A methionine at the very tip of the chain marked this site, leading a short N-terminal strand that lay beside alanine-rich helices and an acidic tail. The target was a DUF2795 domain-containing protein from Streptosporangiales, and the binder was an antibody Fv. All structures here were modeled, so every effect on binding is a prediction, not a measurement.

Target: MAVVDPIRVEDALTRFPYPGRREQLQDHARRTGAGDDVVAALGAIPSGVYRSSAEVMRAVADDSDPDVP

Starting Fv: VH: QVQLVQSGAEVKKPGSSVKVSCKASGGTISISRISWVRQAPGQGLEWMGWIFSILGATNYAQKFQGRVIITADESSNTAYMELNSLKSEDTAVYYCAKSLNRLVRNVIILTSQALPIWGQGTMVTVSS VL: DIVLTQTPLSLPVSLGDQASISCRSSQSLEYFFYLQALHWYLQKPGQSPKLLIYKVSKRASGVPDRFSGSGSGTDFTLKISRVEAEDLGVYFCSQDFYNSPETFGAGTKLELK

In silico complex, binder last:
């Protein structure tokens, strides 16, 4: 189980050439030296095309907790 | 539903210690921050510290540093707050509260640390 | 520590009134452009605090839509469109910016005239 601060995800997407798909975001994070935990967090967002870092960070920061209805 | 149930009221003498328990049911304490907040009679809320067991992390308010110890026992799903060297001004209701975290596909994402779930409170009275 | 200043400290109302409570932070609470670590709680007499609004404007489960939150940066507002008797009590704002020490405002007591 990985625990990730969203700011680390945003840092890993520096200079990403938007638009891009989830998998391209993950590949970019790997190339920038992000940890496996950051790459896993990007893999947890819905599939689709993301047009900005803001759109990605909204997807990452969904605050639903499975222990709370 | 997640619920937090705290240990019962205590009456203590100055200089002694108190340890309040906070048992969770319907959810696990290790994957979220458990905060301890106290309220003196007629006063506002005062944050004391939190524990985030999965990170192995604690954080204490500077006012309580050196006097407070917050721990968790995952096997009993219970958090504890111990306050040492009690004074009369420590008379208060002590609350535990559980934060929100997002869990998706074995990834916990630290977003909001709002406290949707509170224990019932434990009155601690310090008198000579 | 981040200081939260609530105004007013006491807010006398009649049932059915609109109510507005301000919380001002000593520094910006904007984590990302949409993640602001400002939350609102209601404590009714003899009860534990209850989360009303989190992340500025999101209503917690079971909170009626007469409650709304707004604001950004350092200035935040909680509004109640029509006060009901069950809304009486003390309102606290709180923050948890960057896992810094959590802090609370001093509280605003919503009470009948």
């Amino acid at each position: 189980m990985a625990v990730v601060d969203p700011i680390r995800v945003e840092d890993a997407l520096t200079r990403f050439p938007y638009p891009g798909r989830r998998e391209q975001l993950q590949d970019h994070a790997r190339r920038t030296g992000a940890g496996d935990d950051v790459v896993a967090a990007l893999g947890a967002i819905p599939s689709g095309v993301y047009r900005s870092s803001a759109e990605v960070m909204r997807a990452v920061a969904d605050d639903s907790d499975p222990d709370v209805p | 539903q997640v619920q937090l149930v705290q240990s019962g009221a205590e009456v203590k003498k100055p200089g002694s210690s108190v340890k309040v328990s906070c048992k969770a049911s319907g959810g696990t304490i290790s994957i979220s921050r458990i905060s301890w907040v106290r309220q003196a009679p007629g006063q506002g809320l005062e944050w004391m510290g939190w524990i985030f067991s999965i990170l192995g992390a604690t954080n204490y308010a500077q006012k309580f540093q050196g006097r407070v110890i917050i721990t968790a026992d995952e096997s009993s799903n219970t958090a504890y707050m111990e306050l040492n060297s009690l004074k009369s001004e420590d008379t208060a209701v002590y609350y535990c509260a559980k934060s929100l975290n997002r869990l998706v596909r074995n990834v916990i994402i630290l977003t909001s640390q709002a406290l949707p779930i509170w224990g019932q409170g434990t009155m601690v009275t310090v008198s000579s | 520590d981040i200081v939260l200043t609530q105004t007013p400290l006491s807010l006398p109302v009649s049932l059915g009134d609109q109510a507005s409570i301000s919380c001002r932070s000593s520094q910006s609470l904007e984590y990302f452009f949409y993640l602001q670590a400002l939350h609102w709680y209601l404590q009714k007499p003899g009860q534990s605090p209850k989360l009303l609004i989190y992340k500025v404007s999101k209503r917690a489960s079971g909170v009626p839509d007469r409650f709304s939150g707004s604001g950004s940066g350092t200035d935040f507002t909680l509004k109640i469109s029509r006060v009901e008797a069950e809304d009486l009590g003390v309102y606290f704002c709180s923050q948890d910016f960057y896992n810094s020490p959590e802090t609370f405002g001093a509280g605003t007591k919503l009470e009948l005239k």

H: and L: mark heavy- and light-chain residues, numbered sequentially along each chain; unprefixed residues are the target's. At the start, CDR-H3 paired its backbone with Ala2 and Val4, while CDR-L1 rested against the helices.

The first candidate combined H:Gly27Asp, at a CDR-H1 position with no steady contact, and H:Asn106Val, where the backbone hydrogen-bonded to Ala2. Relative to the start, predicted affinity was lowered. No reliable pose emerged, and since valine can make the same backbone bond, the cause was unclear.

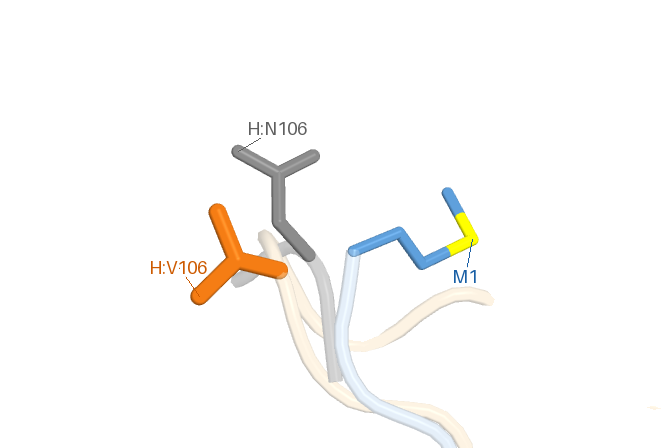
H:Asn106Val near Met1, with the old side chain gray, the new one orange and the target blue. Throughout, dashed lines are the polar contacts of just the one model drawn; a bond that most other predictions lack is treated as absent in the text.

Next came H:Arg102Lys and H:Asn106Trp in CDR-H3. The arginine had bonded to the backbone of Ala59, Val60 and Asp62 and touched Asp63; the asparagine had paired with Ala2. Together, the edits shifted predicted binding favorably, and this became the working design. The lysine kept the Asp62 bond, while the tryptophan kept the pairing and lay against Ala2, Asp36, Asp37 and Ala40. Covering that helix surface plausibly helped, though neither edit was tested alone.

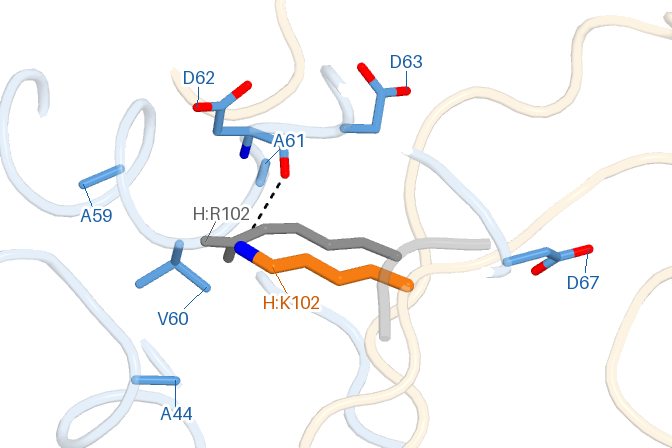
H:Arg102Lys with Ala59, Val60, Asp62 and Asp63.

H:Asn101Arg replaced a residue grazing Asp67, and H:Thr111Tyr one resting on Ala61 and Asp63. With these, the binder was expected to bind far worse. The model found no dependable pose; tyrosine may have been too bulky for a spot so close to the helix end.

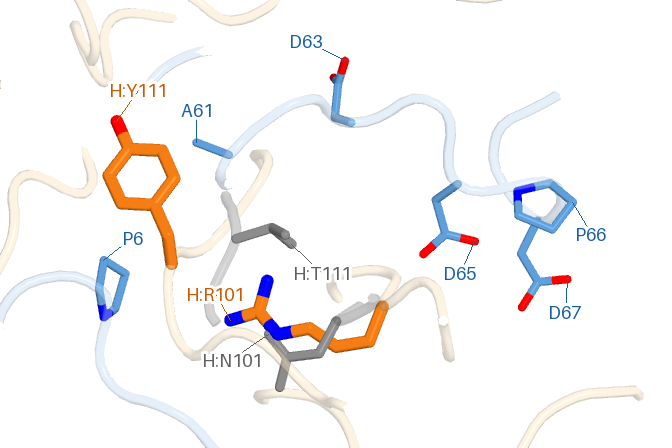
H:Thr111Tyr and H:Asn101Arg near Ala61, Asp63 and Asp67.

Another candidate paired H:Thr111Phe, at that same spot, with H:Leu103Ile, where leucine touched Met1. The prediction was a large setback, again without a settled pose. A second aromatic faring badly at H:111 suggested limited room, although the accompanying edits could have contributed.

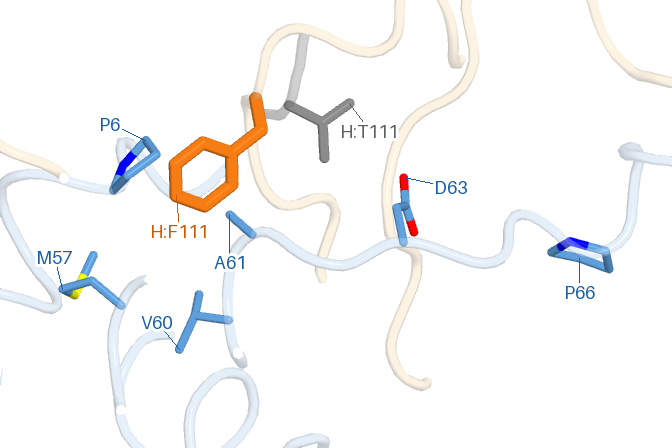
H:Thr111Phe near Val60, Ala61 and Asp63.

H:Val107Ile changed a residue lying on Val4 and Asp37, and L:Phe32Leu a CDR-L1 ring lying on Glu10. This variant was a stronger predicted binder and became the working design. The isoleucine also reached Ala40 and Ala41, its extra carbon probably filling space above those small side chains. The leucine contacted Ile7, and new hydrogen bonds joined L:Tyr34 to Glu10 and H:Thr111 to Asp63.

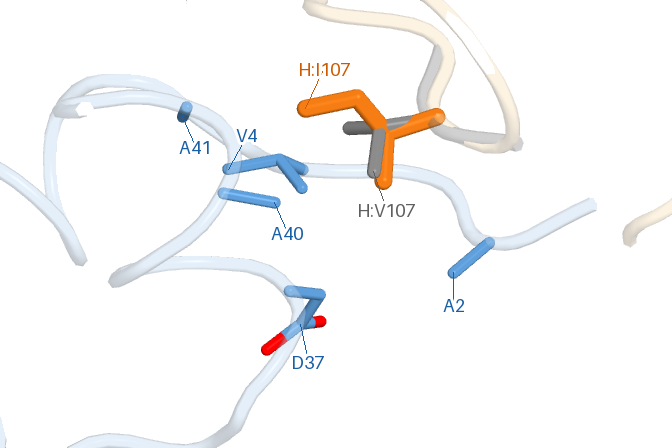
H:Val107Ile with Val4, Asp37, Ala40 and Ala41.

Then came H:Ile31Arg, at a CDR-H1 position without steady contact, and L:Phe33Asn, where the ring covered Ala54 and Arg58. Computed affinity fell sharply. The arginine only brushed Met1, the asparagine held nothing consistently, and H:Lys102 lost its Asp62 bond. A small polar side chain was probably a poor cover for alanine and the aliphatic stem of arginine.

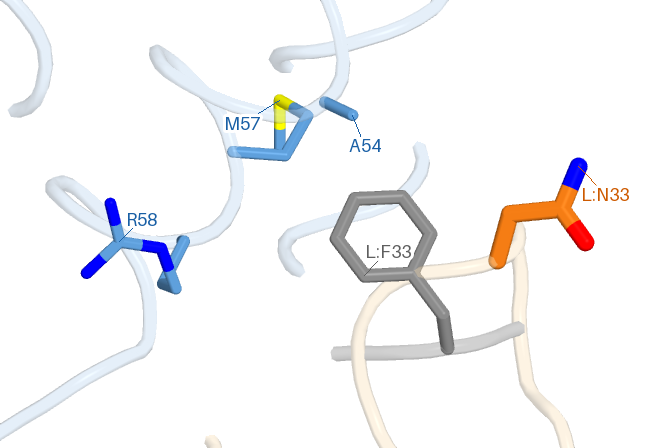
L:Phe33Asn near Ala54, Met57 and Arg58.

H:Ile108Val shortened a residue that paired with Ala2 and Val4 and leaned on Val3, while L:Lys58Tyr replaced a CDR-L2 lysine at the fringe of Asp62 and Asp63. They shifted modeled binding very unfavorably. The valine kept the pairing but touched Met1 instead of Val3, the tyrosine found no steady partner, and H:Lys102 lost its bonds to Val60 and Asp62. Poorer strand packing and a positive charge removed near the aspartates were both plausible causes.

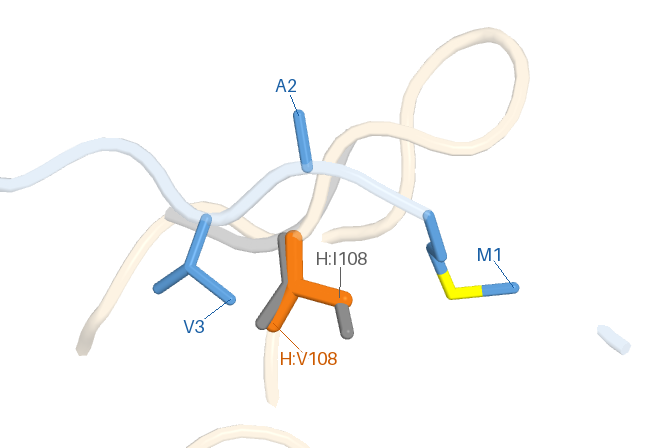
H:Ile108Val with Met1, Ala2 and Val3.

H:Val104Leu and H:Ile109Phe enlarged side chains sitting on Ala44 and Ala41, respectively. The binder ended up far worse in the prediction, with no trustworthy pose. Crowding against the helix was one possibility, as was the loss of β-branched residues, which favor an extended backbone.

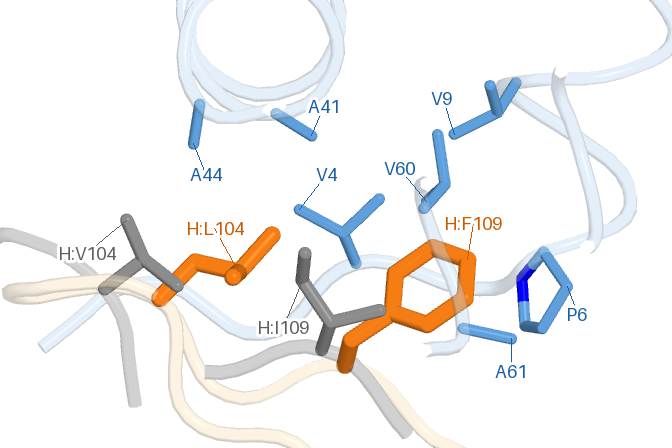
H:Ile109Phe and H:Val104Leu near Ala41, Ala44 and Val60.

H:Leu100Gly removed a side chain skimming Asp65 and Val68, and H:Ile107Tyr replaced the one nestled among Val4, Asp37, Ala40 and Ala41. This amounted to a major predicted setback. The pose was uncertain; tyrosine may have overfilled the hollow, or glycine may have loosened the base of CDR-H3.

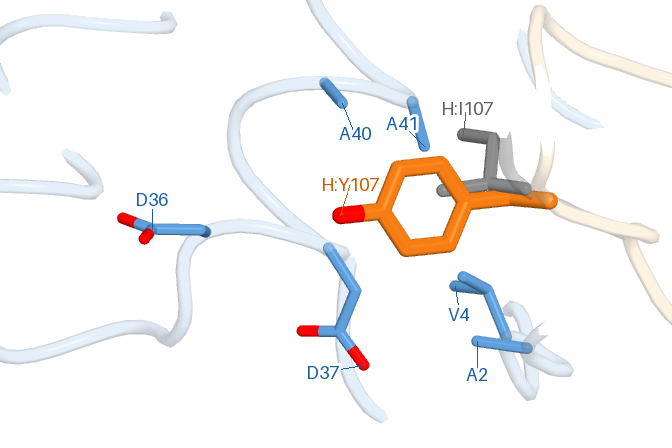
H:Ile107Tyr near Val4, Asp37, Ala40 and Ala41.

H:Ile109Val trimmed the residue on Ala41, and L:Phe33Leu swapped out the ring on Ala54 and Arg58. Against the working design, this was a much weaker modeled binder. No convincing pose remained to explain it, but both edits preserved hydrophobicity, so size and shape probably mattered at one position or both.

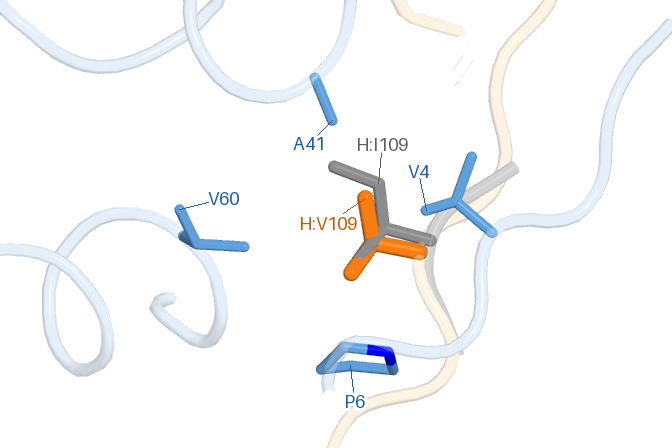
H:Ile109Val near Val4, Pro6, Ala41 and Val60.

In CDR-H2, H:Ile54Asp and H:Leu55Ile altered the residues touching Met1 and Val3, respectively. Predicted affinity dropped steeply, and the complex could not be placed with confidence. A carboxylate against the greasy methionine side chain seemed the likelier problem.

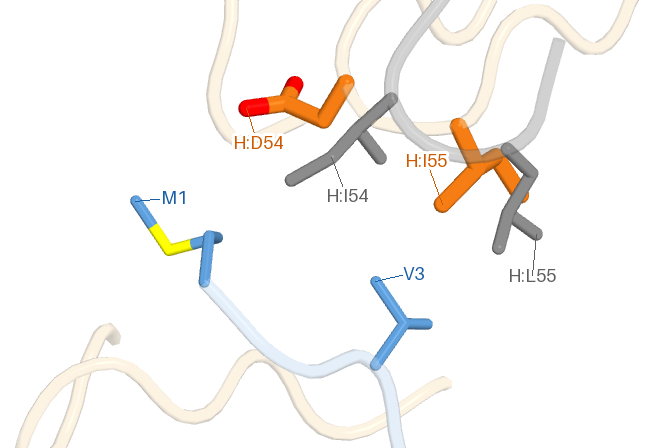
H:Leu55Ile and H:Ile54Asp near Met1 and Val3.

H:Ile107Val reversed the earlier edit over Val4, Asp37, Ala40 and Ala41, alongside H:Thr111Gln, where threonine touched Ala61 and bonded to Asp63. The pair moved computed binding strongly in the unfavorable direction. Valine no longer reached the alanines, glutamine merely rested on Asp63, and H:Lys102 lost its bonds to Ala59 and Val60. This fit a preference for isoleucine at H:107 and a compact residue at H:111, without separating them.

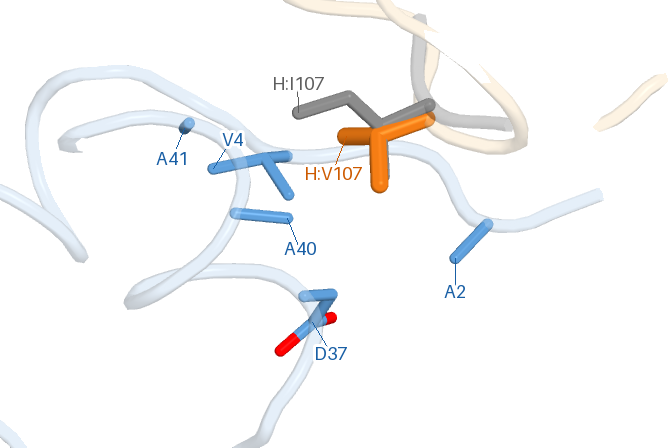
H:Ile107Val with Val4, Asp37, Ala40 and Ala41.

H:Val104Ile lengthened the residue on Ala44, and H:Leu110Val shortened one that touched Val3 and paired with Val4. The binder was expected to bind better, and both edits entered the working design. The isoleucine stayed on Ala44, and the valine kept only the backbone bond. Elsewhere, H:Ile109 reached Pro6 and L:Lys58 formed a salt bridge with Asp63, though H:Thr111 lost its hydrogen bond. Valine's preference for strands may have steadied the pairing.

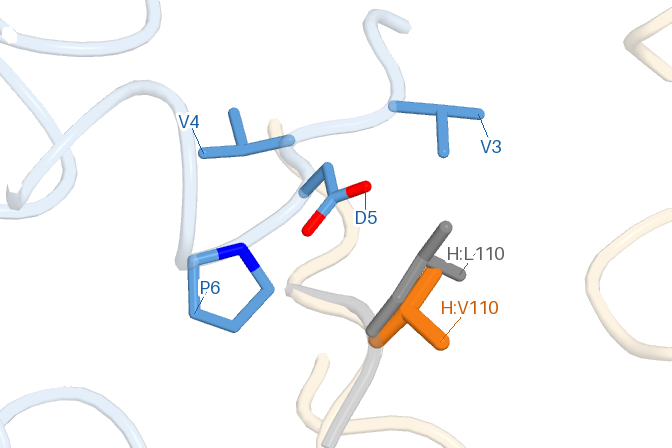
H:Leu110Val with Val3, Val4, Asp5 and Pro6.

H:Leu100Arg and L:Tyr31Arg replaced residues that only grazed Asp67 and Ile7, respectively. The predicted change was about neutral, and the working design stood. The heavy-chain arginine brushed Val68 and the light-chain one made no steady contact, so both positions appeared peripheral.

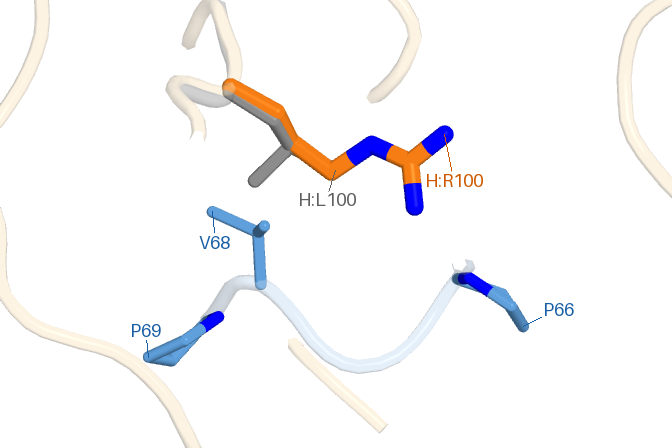
H:Leu100Arg near Pro66, Val68 and Pro69.

H:Leu100Arg, at that marginal Asp67 contact, was also tried with H:Val110Leu, where valine paired with Val4. This variant was a far weaker predicted binder. The arginine held nothing steadily. The leucine kept the pairing and added contacts with Val3 and Asp5, but H:Phe52 and H:Ile108 lost Val3. Since the arginine had just been tolerated, albeit with another partner, suspicion fell on the leucine, which perhaps displaced its neighbors.

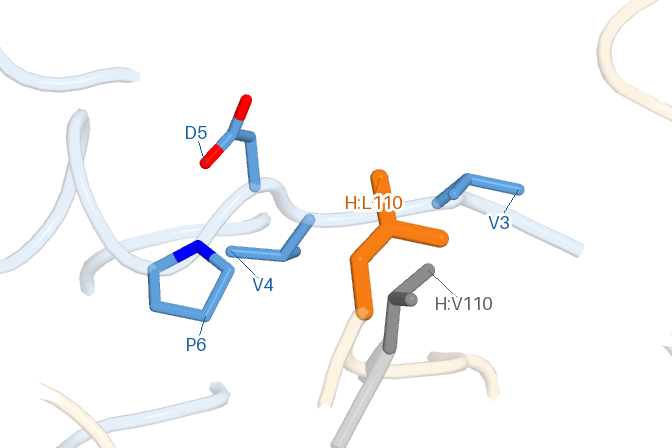
H:Val110Leu with Val3, Val4, Asp5 and Pro6.

H:Trp106Asp replaced the ring spanning Ala2, Asp36, Asp37 and Ala40, and L:Phe33Ser the ring on Ala54 and Arg58. Modeled affinity was greatly lowered. The aspartate retained only the backbone bond to Ala2, and the serine scarcely reached its partners. Both helix patches lost their cover, and the new negative charge may have been repelled by Asp36 and Asp37.

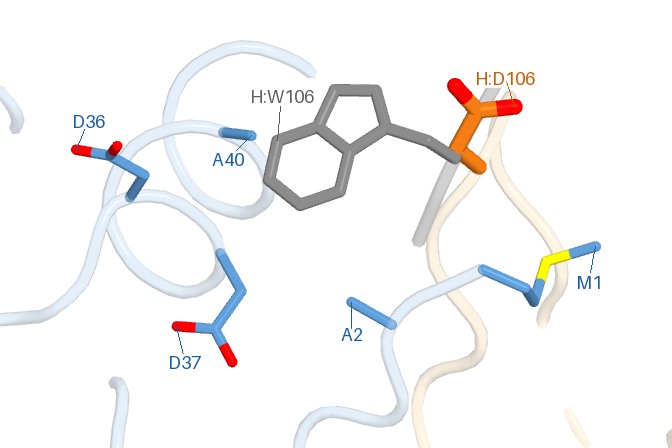
H:Trp106Asp with Ala2, Asp36, Asp37 and Ala40.

The best design overall carried H:Arg102Lys, H:Val104Ile, H:Asn106Trp, H:Val107Ile, H:Leu110Val and L:Phe32Leu. It was predicted to bind far better than the start, with a confidently modeled interface.

Final Fv: VH: QVQLVQSGAEVKKPGSSVKVSCKASGGTISISRISWVRQAPGQGLEWMGWIFSILGATNYAQKFQGRVIITADESSNTAYMELNSLKSEDTAVYYCAKSLNKLIRWIIIVTSQALPIWGQGTMVTVSS VL: DIVLTQTPLSLPVSLGDQASISCRSSQSLEYLFYLQALHWYLQKPGQSPKLLIYKVSKRASGVPDRFSGSGSGTDFTLKISRVEAEDLGVYFCSQDFYNSPETFGAGTKLELK

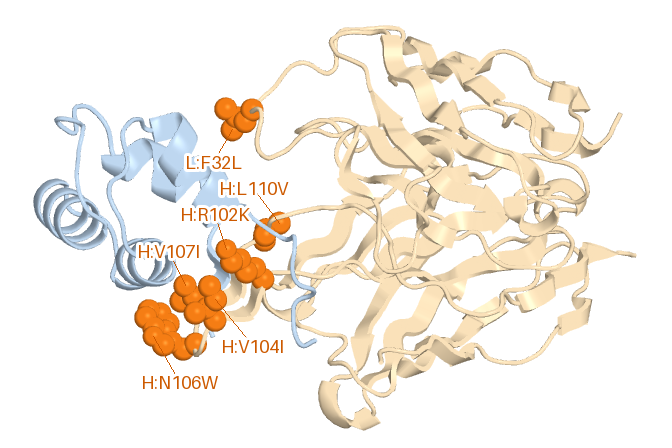
The final complex, target pale blue and binder pale orange, with side chains that differ from the start as orange spheres.

With the caveat that edits always came in pairs, the predictions favored a CDR-H3 strand paired to Ala2 and Val4 through H:106, H:108 and H:110. Around it they favored closely fitted hydrophobic side chains: tryptophan at H:106 over Asp36, Asp37 and Ala40, isoleucines at H:104, H:107, H:108 and H:109, and the smaller valine at H:110. Met1 and Val3 suited nonpolar cover from CDR-H2 and H:Leu103, while Ala54 and Arg58 suited phenylalanine at L:33, with L:Leu32 on Ile7 and L:Tyr34 bonded to Glu10.

At the acidic end, the models favored H:Lys102 bonding to the backbone of Ala59, Val60 and Asp62, a compact threonine at H:111, and lysines at L:55 and L:58 facing Asp63. They argued against aromatics at H:107, H:109 or H:111, aspartate at H:54 or H:106, and smaller side chains at H:108, H:109 or L:33.